The target is the calcitonin receptor.

Target sequence: GPYIFKPRCLKFSFLQRMAPSLTSTVSYTDPTLEPVVTEHSPVRQKIIDSQFKCYERMNRDPPYRKKGLFCNRTWDGWLCWDDTPAGRVTAQNCPDYFPDFDPTERASKYCDETGNWFRHPESNRTWSNYTLCNSFTSEKLKVGPD

Starting binder sequence: NELKEELKKILHKYEKEGDSSKKIFKKMIKELEKLKKKYPDEKEIIEEIIEEVKDLMLNVNVSGETAIEMLEFVIMMN

A model of the two together, with the target as the first chain:
């Protein structure tokens, strides 16, 4: 697939790229630097922290032990998804990274009957469903099906 | 690098224009297609950014401000 983050290569390449970035973000804005701000984004840091925790968990957790087809644990860019039996929709709370996201709503990911994570038909890329996370939609549906 | 600095300037411009998230994502894709020609050595990175912006369009309908935050993250991670 098009994802640079496949497990065998992603772990080493990702760690090298992320580690230097984290080190460089500890500096204060310095008046001797260019006036365009090197901004720290709390959003970016939250996502980076979540990604590290996801990879730690994926490396620590034992192999899937149940019988049958399943989708492998994965990081989709925002959330960590556990090994999931084929033919099942798995869901978890939306992330709290963005002000427009409602963390009481549910993101979801479908593991198809062949043991492959669902691919969106328009992109043909692995896709997780975040369409319910918009705060406007969830504000109208807070008492609905959680 | 020069590509990322140019992308940051483009996002700053979009932030001031106040467009919807869908409009911002569409404009970013069009600009990224132009930048492939300007930065041929970075064509593959630009193409991956385009695909990630398309994935955002399939998943979210957020404020323009939130769209800018999402794009800044996409740019930084590539």
């Amino acid at each position: 697939g098009p994802y640079i983050f496949k497990p065998r290569c992603l772990k080493f390449s990702f760690l090298q790229r992320m580690a230097p970035s984290l080190t460089s973000t500890v500096s204060y804005t310095d008046p001797t630097l260019e006036p365009v701000v090197t901004e720290h984004s709390p959003v970016r840091q939250k996502i980076i922290d979540s990604q590290f925790k996801c990879y730690e968990r994926m490396n620590r957790d034992p192999p899937y032990r149940k019988k049958g087809l399943f989708c492998n644990r994965t990081w989709d860019g925002w959330l960590c998804w556990d090994d999931t039996p084929a033919g099942r929709v798995t869901a978890q709370n939306c992330p709290d990274y963005f002000p427009d996201f409602d963390p009481t709503e549910r993101a979801s990911k479908y593991c198809d009957e062949t043991g492959n994570w669902f691919r969106h038909p328009e992109s043909n890329r692995t896709w997780s469903n975040y369409t319910l996370c918009n705060s406007f939609t969830s504000e109208k549906l807070k008492v609905g099906p959680d | 690098n020069e590509l990322k600095e140019e992308l940051k300037k483009i996002l700053h411009k979009y932030e001031k224009e106040g467009d919807s998230s869908k409009k911002i994502f569409k404009k970013m894709i069009k600009e990224l297609e132009k930048l492939k020609k300007k930065y041929p050595d970075e064509k593959e990175i630009i193409e991956e950014i385009i695909e990630e912006v398309k994935d955002l369009m399939l998943n979210v309908n957020v404020s323009g401000e939130t769209a800018i935050e999402m794009l800044e993250f996409v740019i930084m991670m590539n």

Every structure and binding outcome described here was predicted from models of the binder and target together, and none was measured.

The first round made three swaps in the binder: Asp55Ile, Asn61Gly and Ser63Glu. Asp55, in the third helix, had formed a salt bridge with the target's Arg125. In the following loop, Asn61 had hydrogen bonded through its backbone to the target's Asn134, and Ser63 through both backbone and side chain to the target's Asp100. The trio's effect on the target: probable severe impairment. The variant could not be placed reliably. Losing a salt bridge, loosening the loop and putting an acid beside Asp100 could each have contributed, and the starting binder remained the working design.

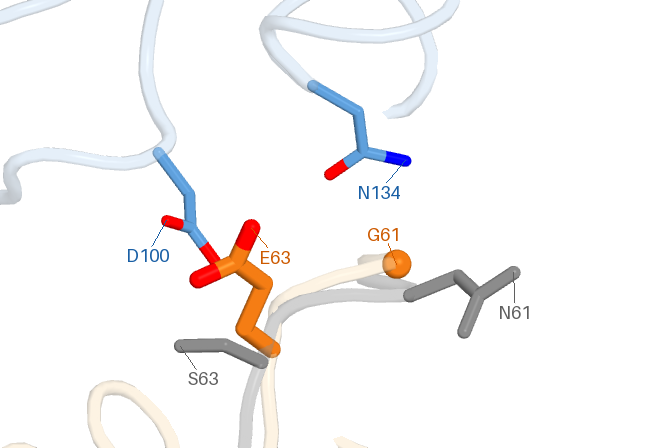
Ser63Glu and Asn61Gly laid onto the earlier pose by the target's Asp100 and Asn134, with old side chains gray, new ones orange and target residues blue. Throughout, dashed lines are the polar contacts of just the one model drawn; the text counts only contacts that most of the models share.

The second round paired Leu58Glu with Ser63Asp. Leu58, in the third helix, had rested against the target's His120, while Ser63 held the target's Asp100. In this model, the pair appeared to leave the binder far worse at binding. Again there was no dependable pose. Aspartate cannot donate a hydrogen bond as serine does and would probably repel Asp100, although charging the greasy position 58 may have mattered as much.

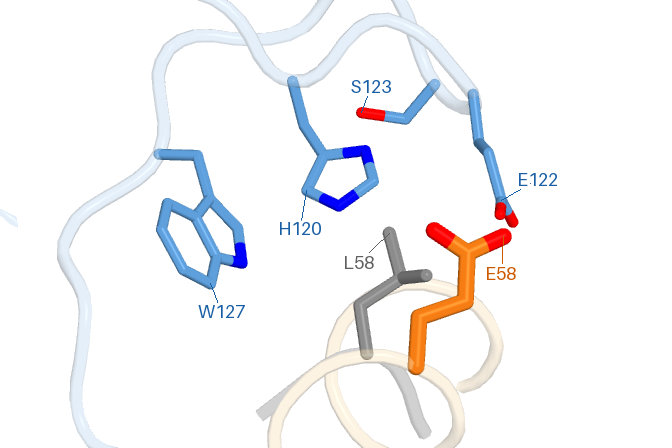
Leu58Glu laid onto the earlier pose near the target's His120, Glu122, Ser123 and Trp127.

Next came Leu58Ala and Met77Leu. Leu58 had its contact with the target's His120, and Met77, near the binder's end, had only grazed the target's Phe14 and Gln51. Put simply, the swaps were predicted to make the binder stick much less tightly. No clear binding arrangement emerged. Alanine probably could not reach His120 as leucine had, but the two swaps were not tested separately.

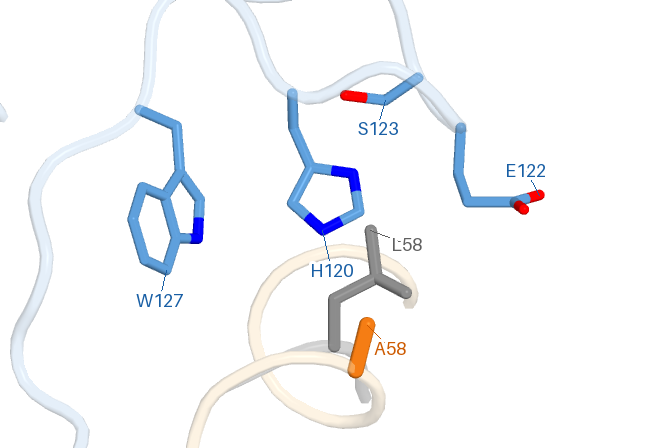
Leu58Ala with the target's His120, Glu122, Ser123 and Trp127.

The fourth round tried Met70Lys alone. Met70, in the fourth helix, had nestled against three aromatic residues of the target, Trp78, Phe98 and Phe101. Met70Lys on the target: probable severe impairment. The model found no convincing placement. Lysine is about as long and flexible as methionine, so the likely problem was its charged tip, which is costly to bury among oily rings.

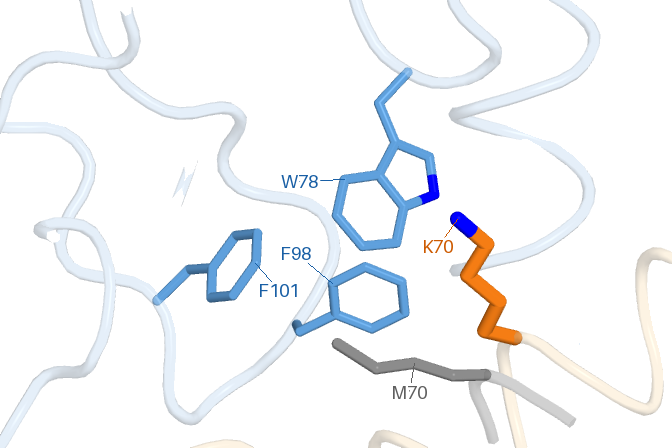
Met70Lys laid onto the earlier pose among the target's Trp78, Phe98 and Phe101.

The fifth round combined Leu56Ile, Met70Lys and Met77Phe. Leu56 had leaned on the target's Trp78, Met70 on the whole aromatic cluster, and Met77 only lightly on the target's Phe14 and Gln51. In the model, these swaps appeared to leave the binder far worse at binding. The pose was again uncertain. Met70Lys had done as much by itself, so the round showed only that the other two did not rescue it.

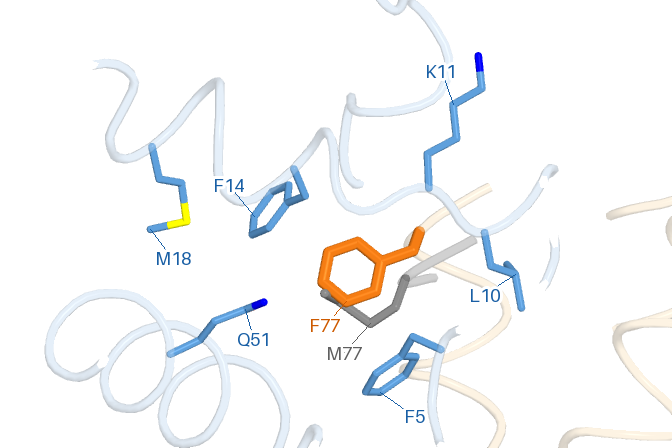
Met77Phe with the target's Phe5, Leu10, Lys11, Phe14, Met18 and Gln51.

The sixth round brought Leu58Phe and Val62Ala. Leu58 had touched the target's His120, and Val62, in the loop, the target's Asp100. The pair was expected to make the binder stick much less tightly. Phe58 reached the target's His120, Glu122 and Ser123, Ala62 still met Asp100, and the binder's Asn61 picked up the target's Ser138. However, the binder's Val60 left the target's Phe101, and its Thr66 no longer pressed against Asp100. A bigger residue at 58 or a smaller one at 62 may have unseated the loop, outweighing the added contacts.

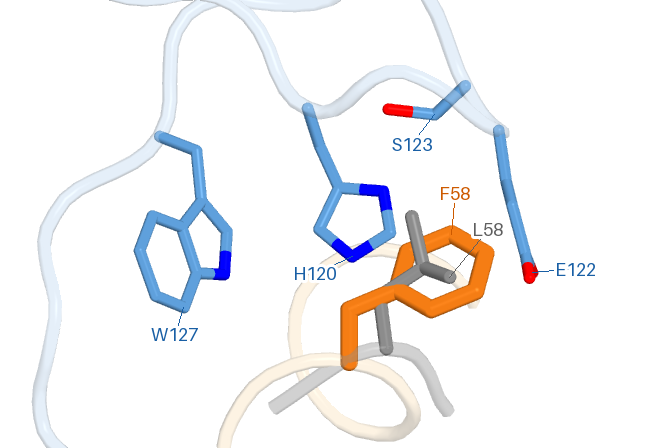
Leu58Phe beside the target's His120, Glu122, Ser123 and Trp127.

The seventh round changed two neighbors in the third helix, with Glu51Ala and Glu52Arg. Glu51 had lain against the target's Arg125, and Glu52 had just brushed it. The pair's effect on the target: probable improvement, and the variant became the working design. Ala51 kept the Arg125 contact, Arg52 reached the target's Tyr3, and the binder's Met76 slipped off the target's Arg44. Arg52 also brought a positive charge close to Arg125, so the contacts did not readily explain the gain. Neither glutamate had formed a salt bridge with Arg125, which may be why they could be spared.

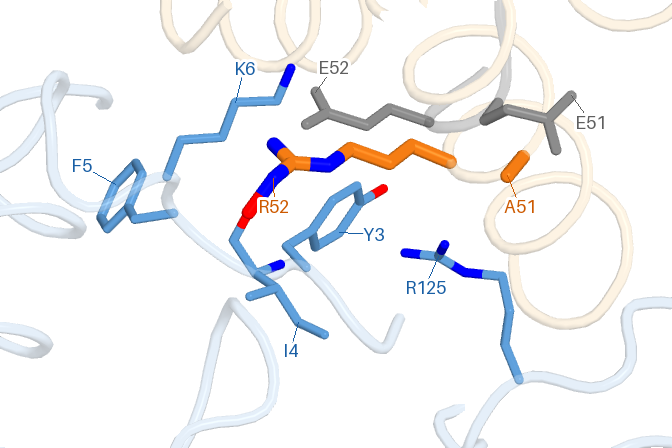
Glu52Arg and Glu51Ala with the target's Tyr3, Ile4, Phe5, Lys6 and Arg125.

The eighth round tested Phe73Asp. Phe73, in the fourth helix, had lain across the target's Arg44 and Ile47. In this model, the swap appeared to leave the binder better at binding, and it joined the working design. Asp73 formed a salt bridge with Arg44 while still touching Ile47, and the binder's Met76 regained Arg44. A small polar side chain probably suited this spot beside a charged residue better than a bulky ring did.

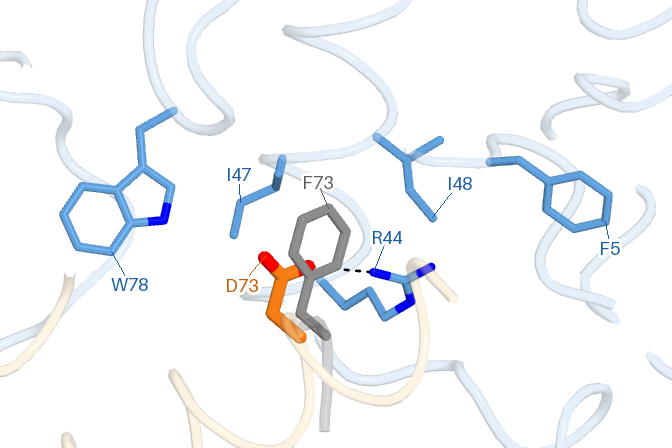
Phe73Asp near the target's Phe5, Arg44, Ile47, Ile48 and Trp78.

The ninth round made Asp55Glu, Leu58Met and Asn61Asp. Asp55 had paired with the target's Arg125, Leu58 now touched its His120 and Glu122, and the backbone of Asn61 bonded to its Asn134. Put simply, the three were predicted to make the binder stick much less tightly. Yet all those contacts survived, leaving the loss unexplained. Even swaps that look conservative can add flexibility or charge that a close fit does not tolerate.

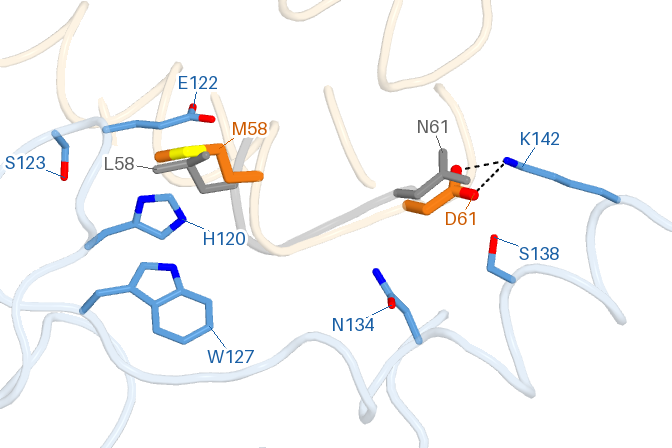
Leu58Met and Asn61Asp with target residues including His120, Glu122, Trp127 and Asn134.

The tenth round tried Thr66Leu. Thr66, early in the fourth helix, had touched the target's Phe98 and hydrogen bonded to its Asp100. Thr66Leu on the target: probable severe impairment. Leu66 touched both residues but had no hydroxyl to offer. The binder's Leu58 gained the target's Trp127, but Val60 lost the target's Trp78, Val62 lost Asp100, and Ser63 lost its backbone bond to Asp100. The larger, nonpolar side chain seemed to have pried the loop from its anchor.

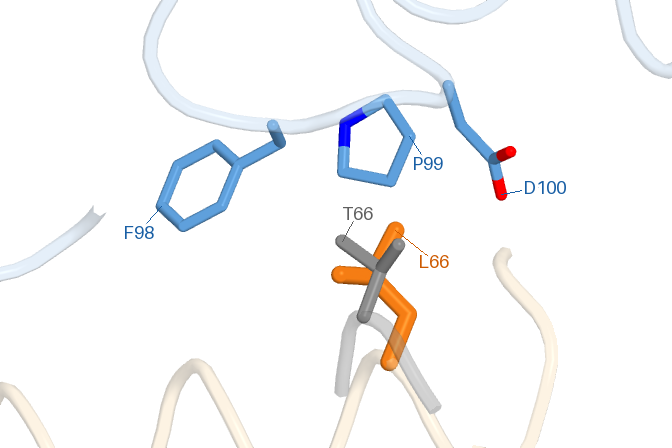
Thr66Leu beside the target's Phe98, Pro99 and Asp100.

The eleventh round combined Lys22Tyr, Val62Lys and Met77Gln. Lys22, in the second helix, had no lasting contact with the target, Val62 sat against the target's Asp100 and Asn134, and Met77 grazed its Arg44. In the model, the set appeared to leave the binder far worse at binding. No trustworthy pose resulted. Val62Lys was the natural suspect, since a long charged chain might not fit where valine had, even beside an acid, but it was not tested alone.

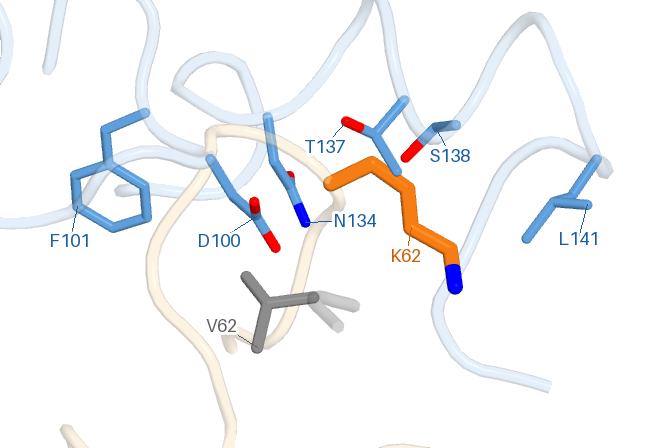
Val62Lys laid onto the earlier pose near target residues including Asp100, Phe101 and Asn134.

The twelfth round tested Met57Trp. Met57, in the third helix, had made no consistent contact with the target. The swap was predicted to make the binder stick much less tightly. Trp57 made no lasting contact either, but the pose shifted and the binder's Arg52 moved away from the target's Arg125. The large ring may have disturbed the binder's own packing, and with it the helix that presents so many contact residues.

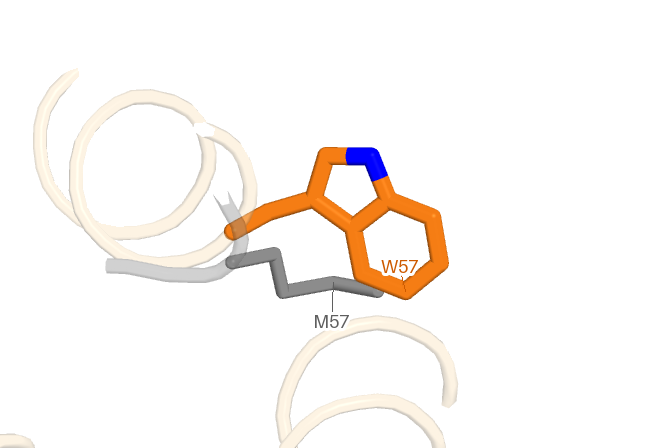
Met57Trp, with no target residue near enough to be drawn.

The thirteenth round brought Asn1His, Asp55Glu and Met76Arg. Asn1 had no regular partner on the target, Asp55 paired with the target's Arg125, and Met76 rested on its Arg44. The trio's effect on the target: probable severe impairment. His1 stayed unengaged, Glu55 kept the salt bridge, and Arg76 still touched Arg44, adding a backbone hydrogen bond. The binder's Leu58 lost the target's Glu122. Setting one arginine beside another may have been costly. Asp55Glu had also now appeared in two poorly scoring variants, though never alone.

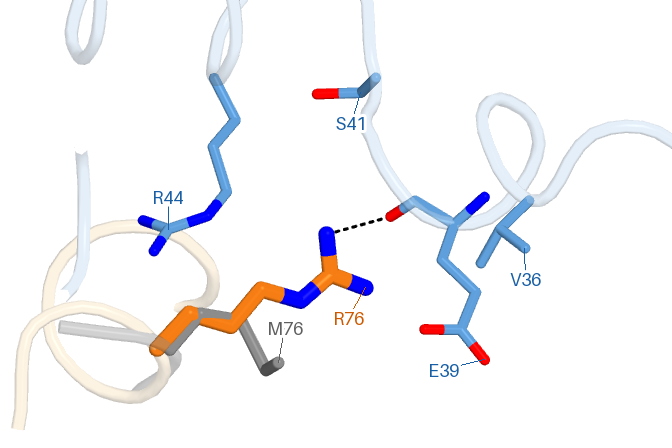
Met76Arg with the target's Val36, Glu39, Ser41 and Arg44.

The fourteenth round paired Lys54Glu with Glu69Met. Lys54, in the third helix, had no persistent target contact, and Glu69, in the fourth, touched the target's Val43. In this model, the pair appeared to leave the binder no better or worse at binding, and it was not kept. Met69 moved onto the target's Phe98 and Pro99. Glu54 formed a salt bridge with the target's Arg125 and the backbone of the binder's Ala51 bonded to it too, while the binder's Arg52 drew away and its Glu48 lost its own bridge. One acid had seemingly just replaced another.

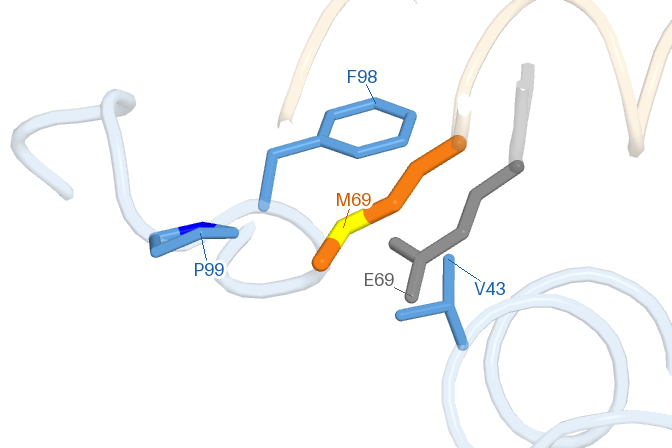
Glu69Met near the target's Val43, Phe98 and Pro99.

The fifteenth round tried Asn59Asp. Asn59, at the end of the third helix, had fitted against the target's Trp127 and Tyr130 and hydrogen bonded to the backbone of its Ser128 and Tyr130. Put simply, the swap was expected to make the binder stick less tightly. Asp59 kept both ring contacts and the bond to Tyr130, but the Ser128 bond disappeared and the pose shifted. Asparagine both donates and accepts hydrogen bonds, whereas aspartate only accepts, so this site probably needed the amide.

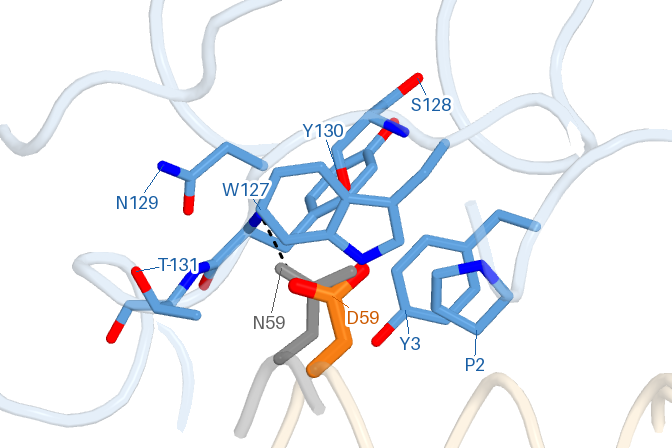
Asn59Asp with target residues including Trp127, Ser128, Asn129 and Tyr130.

The sixteenth round made Ser20Gly, Met28Phe and Glu69Met. Neither Ser20, in a loop, nor Met28, in the second helix, had held any contact with the target, while Glu69 touched the target's Val43. The trio's effect on the target: probable improvement, and all three entered the working design. Met69 again settled on the target's Phe98 and Pro99, the pose shifted, and the binder's Val60 left the target's Trp78. Methionine plausibly suited that nonpolar surface, but it had brought no net gain alongside Lys54Glu. Gly20 and Phe28, though still not engaging the target, may have helped through the binder's fold.

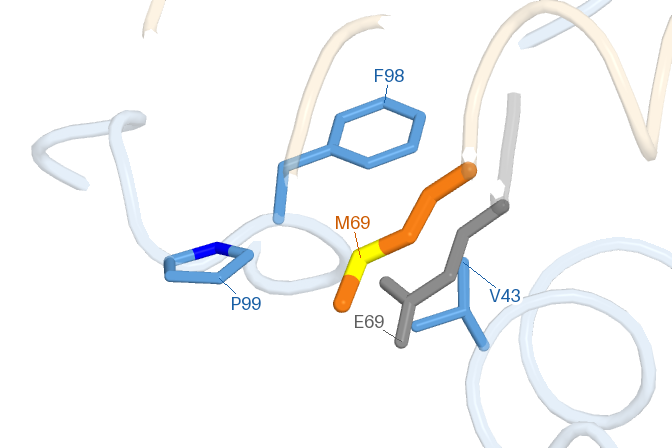
Glu69Met beside the target's Val43, Phe98 and Pro99.

The seventeenth round paired Asp73Asn with Met77Gln. Asp73 had bridged to the target's Arg44 and touched its Ile47, while Met77 only brushed Arg44. In the model, the pair appeared to leave binding about where it was, and the working design stood. Asn73 just skimmed the target's Arg44, Ile47 and Trp78, and Gln77 its Arg44 and Gly77. Since the salt bridge vanished at no evident cost, the earlier gain at 73 may have owed more to removing phenylalanine than to adding charge.

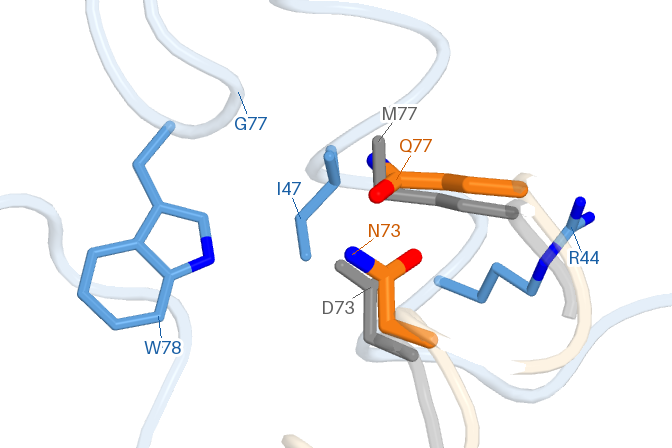
Asp73Asn and Met77Gln with the target's Arg44, Ile47, Gly77 and Trp78.

The eighteenth round combined Arg52Lys, Ser63Lys and Met70Phe. Arg52 had sat near the target's Arg125, Ser63 had bonded to its Asp100, and Met70 had filled its aromatic cluster. Together they were predicted to make the binder stick less tightly. Lys52 only grazed Arg125, and Lys63 kept the backbone bond to Asp100 but lost the side-chain one. Phe70 touched all three rings, yet the binder's Met69 lost the target's Phe98 and its Asp73 lost the target's Ile47. The missing hydroxyl or the stiffer residue at 70 could have been responsible.

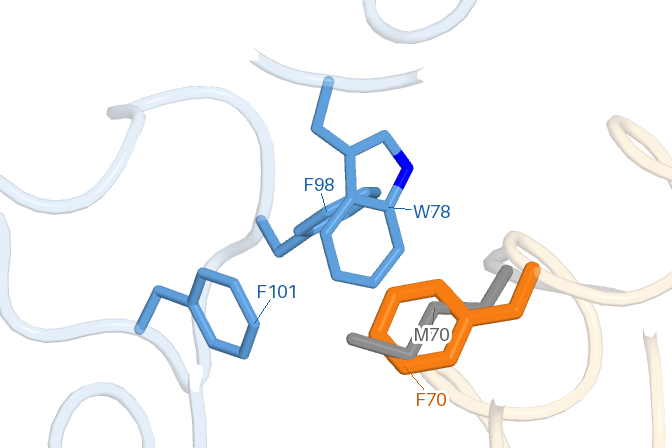
Met70Phe among the target's Trp78, Phe98 and Phe101.

The best design overall was the one from the sixteenth round, carrying Ser20Gly, Met28Phe, Glu51Ala, Glu52Arg, Glu69Met and Phe73Asp. It was predicted to bind far better than the starting binder, with a confidently modeled interface.

Final binder sequence: NELKEELKKILHKYEKEGDGSKKIFKKFIKELEKLKKKYPDEKEIIEEIIARVKDLMLNVNVSGETAIMMLEDVIMMN

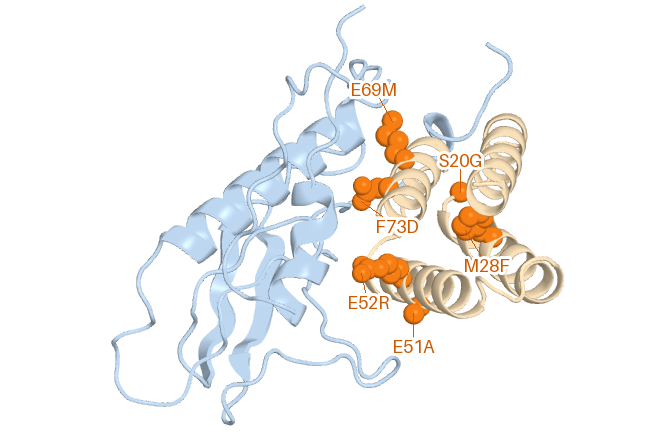
The whole final complex, with the target pale blue, the binder pale orange and side chains that differ from the start shown as orange spheres.

The predictions favored a binder that met the target's Trp78, Phe98 and Phe101 with nonpolar side chains, above all Met70, supported by Leu56, Val60 and Met69. They favored small hydroxyl residues at binder positions 63 and 66 for the target's Asp100, with valine between them at 62, and an amide at 59 for the backbone beside the target's Trp127 and Tyr130. The best design also kept Leu58 against the target's His120, Asn61 bonded to its Asn134, and Glu48 and Asp55 paired with its Arg125, while acids at 51 and 52 were dispensable. Near the target's Arg44, a small polar residue at 73 was preferred, charged or not.

The clearest things to avoid, in these models, were lysine at 70, leucine at 66, aspartate at 59 and tryptophan at 57. Charged residues at 62 or 63 and replacements for Asp55 or Leu58 also fared badly, though always in company with other swaps.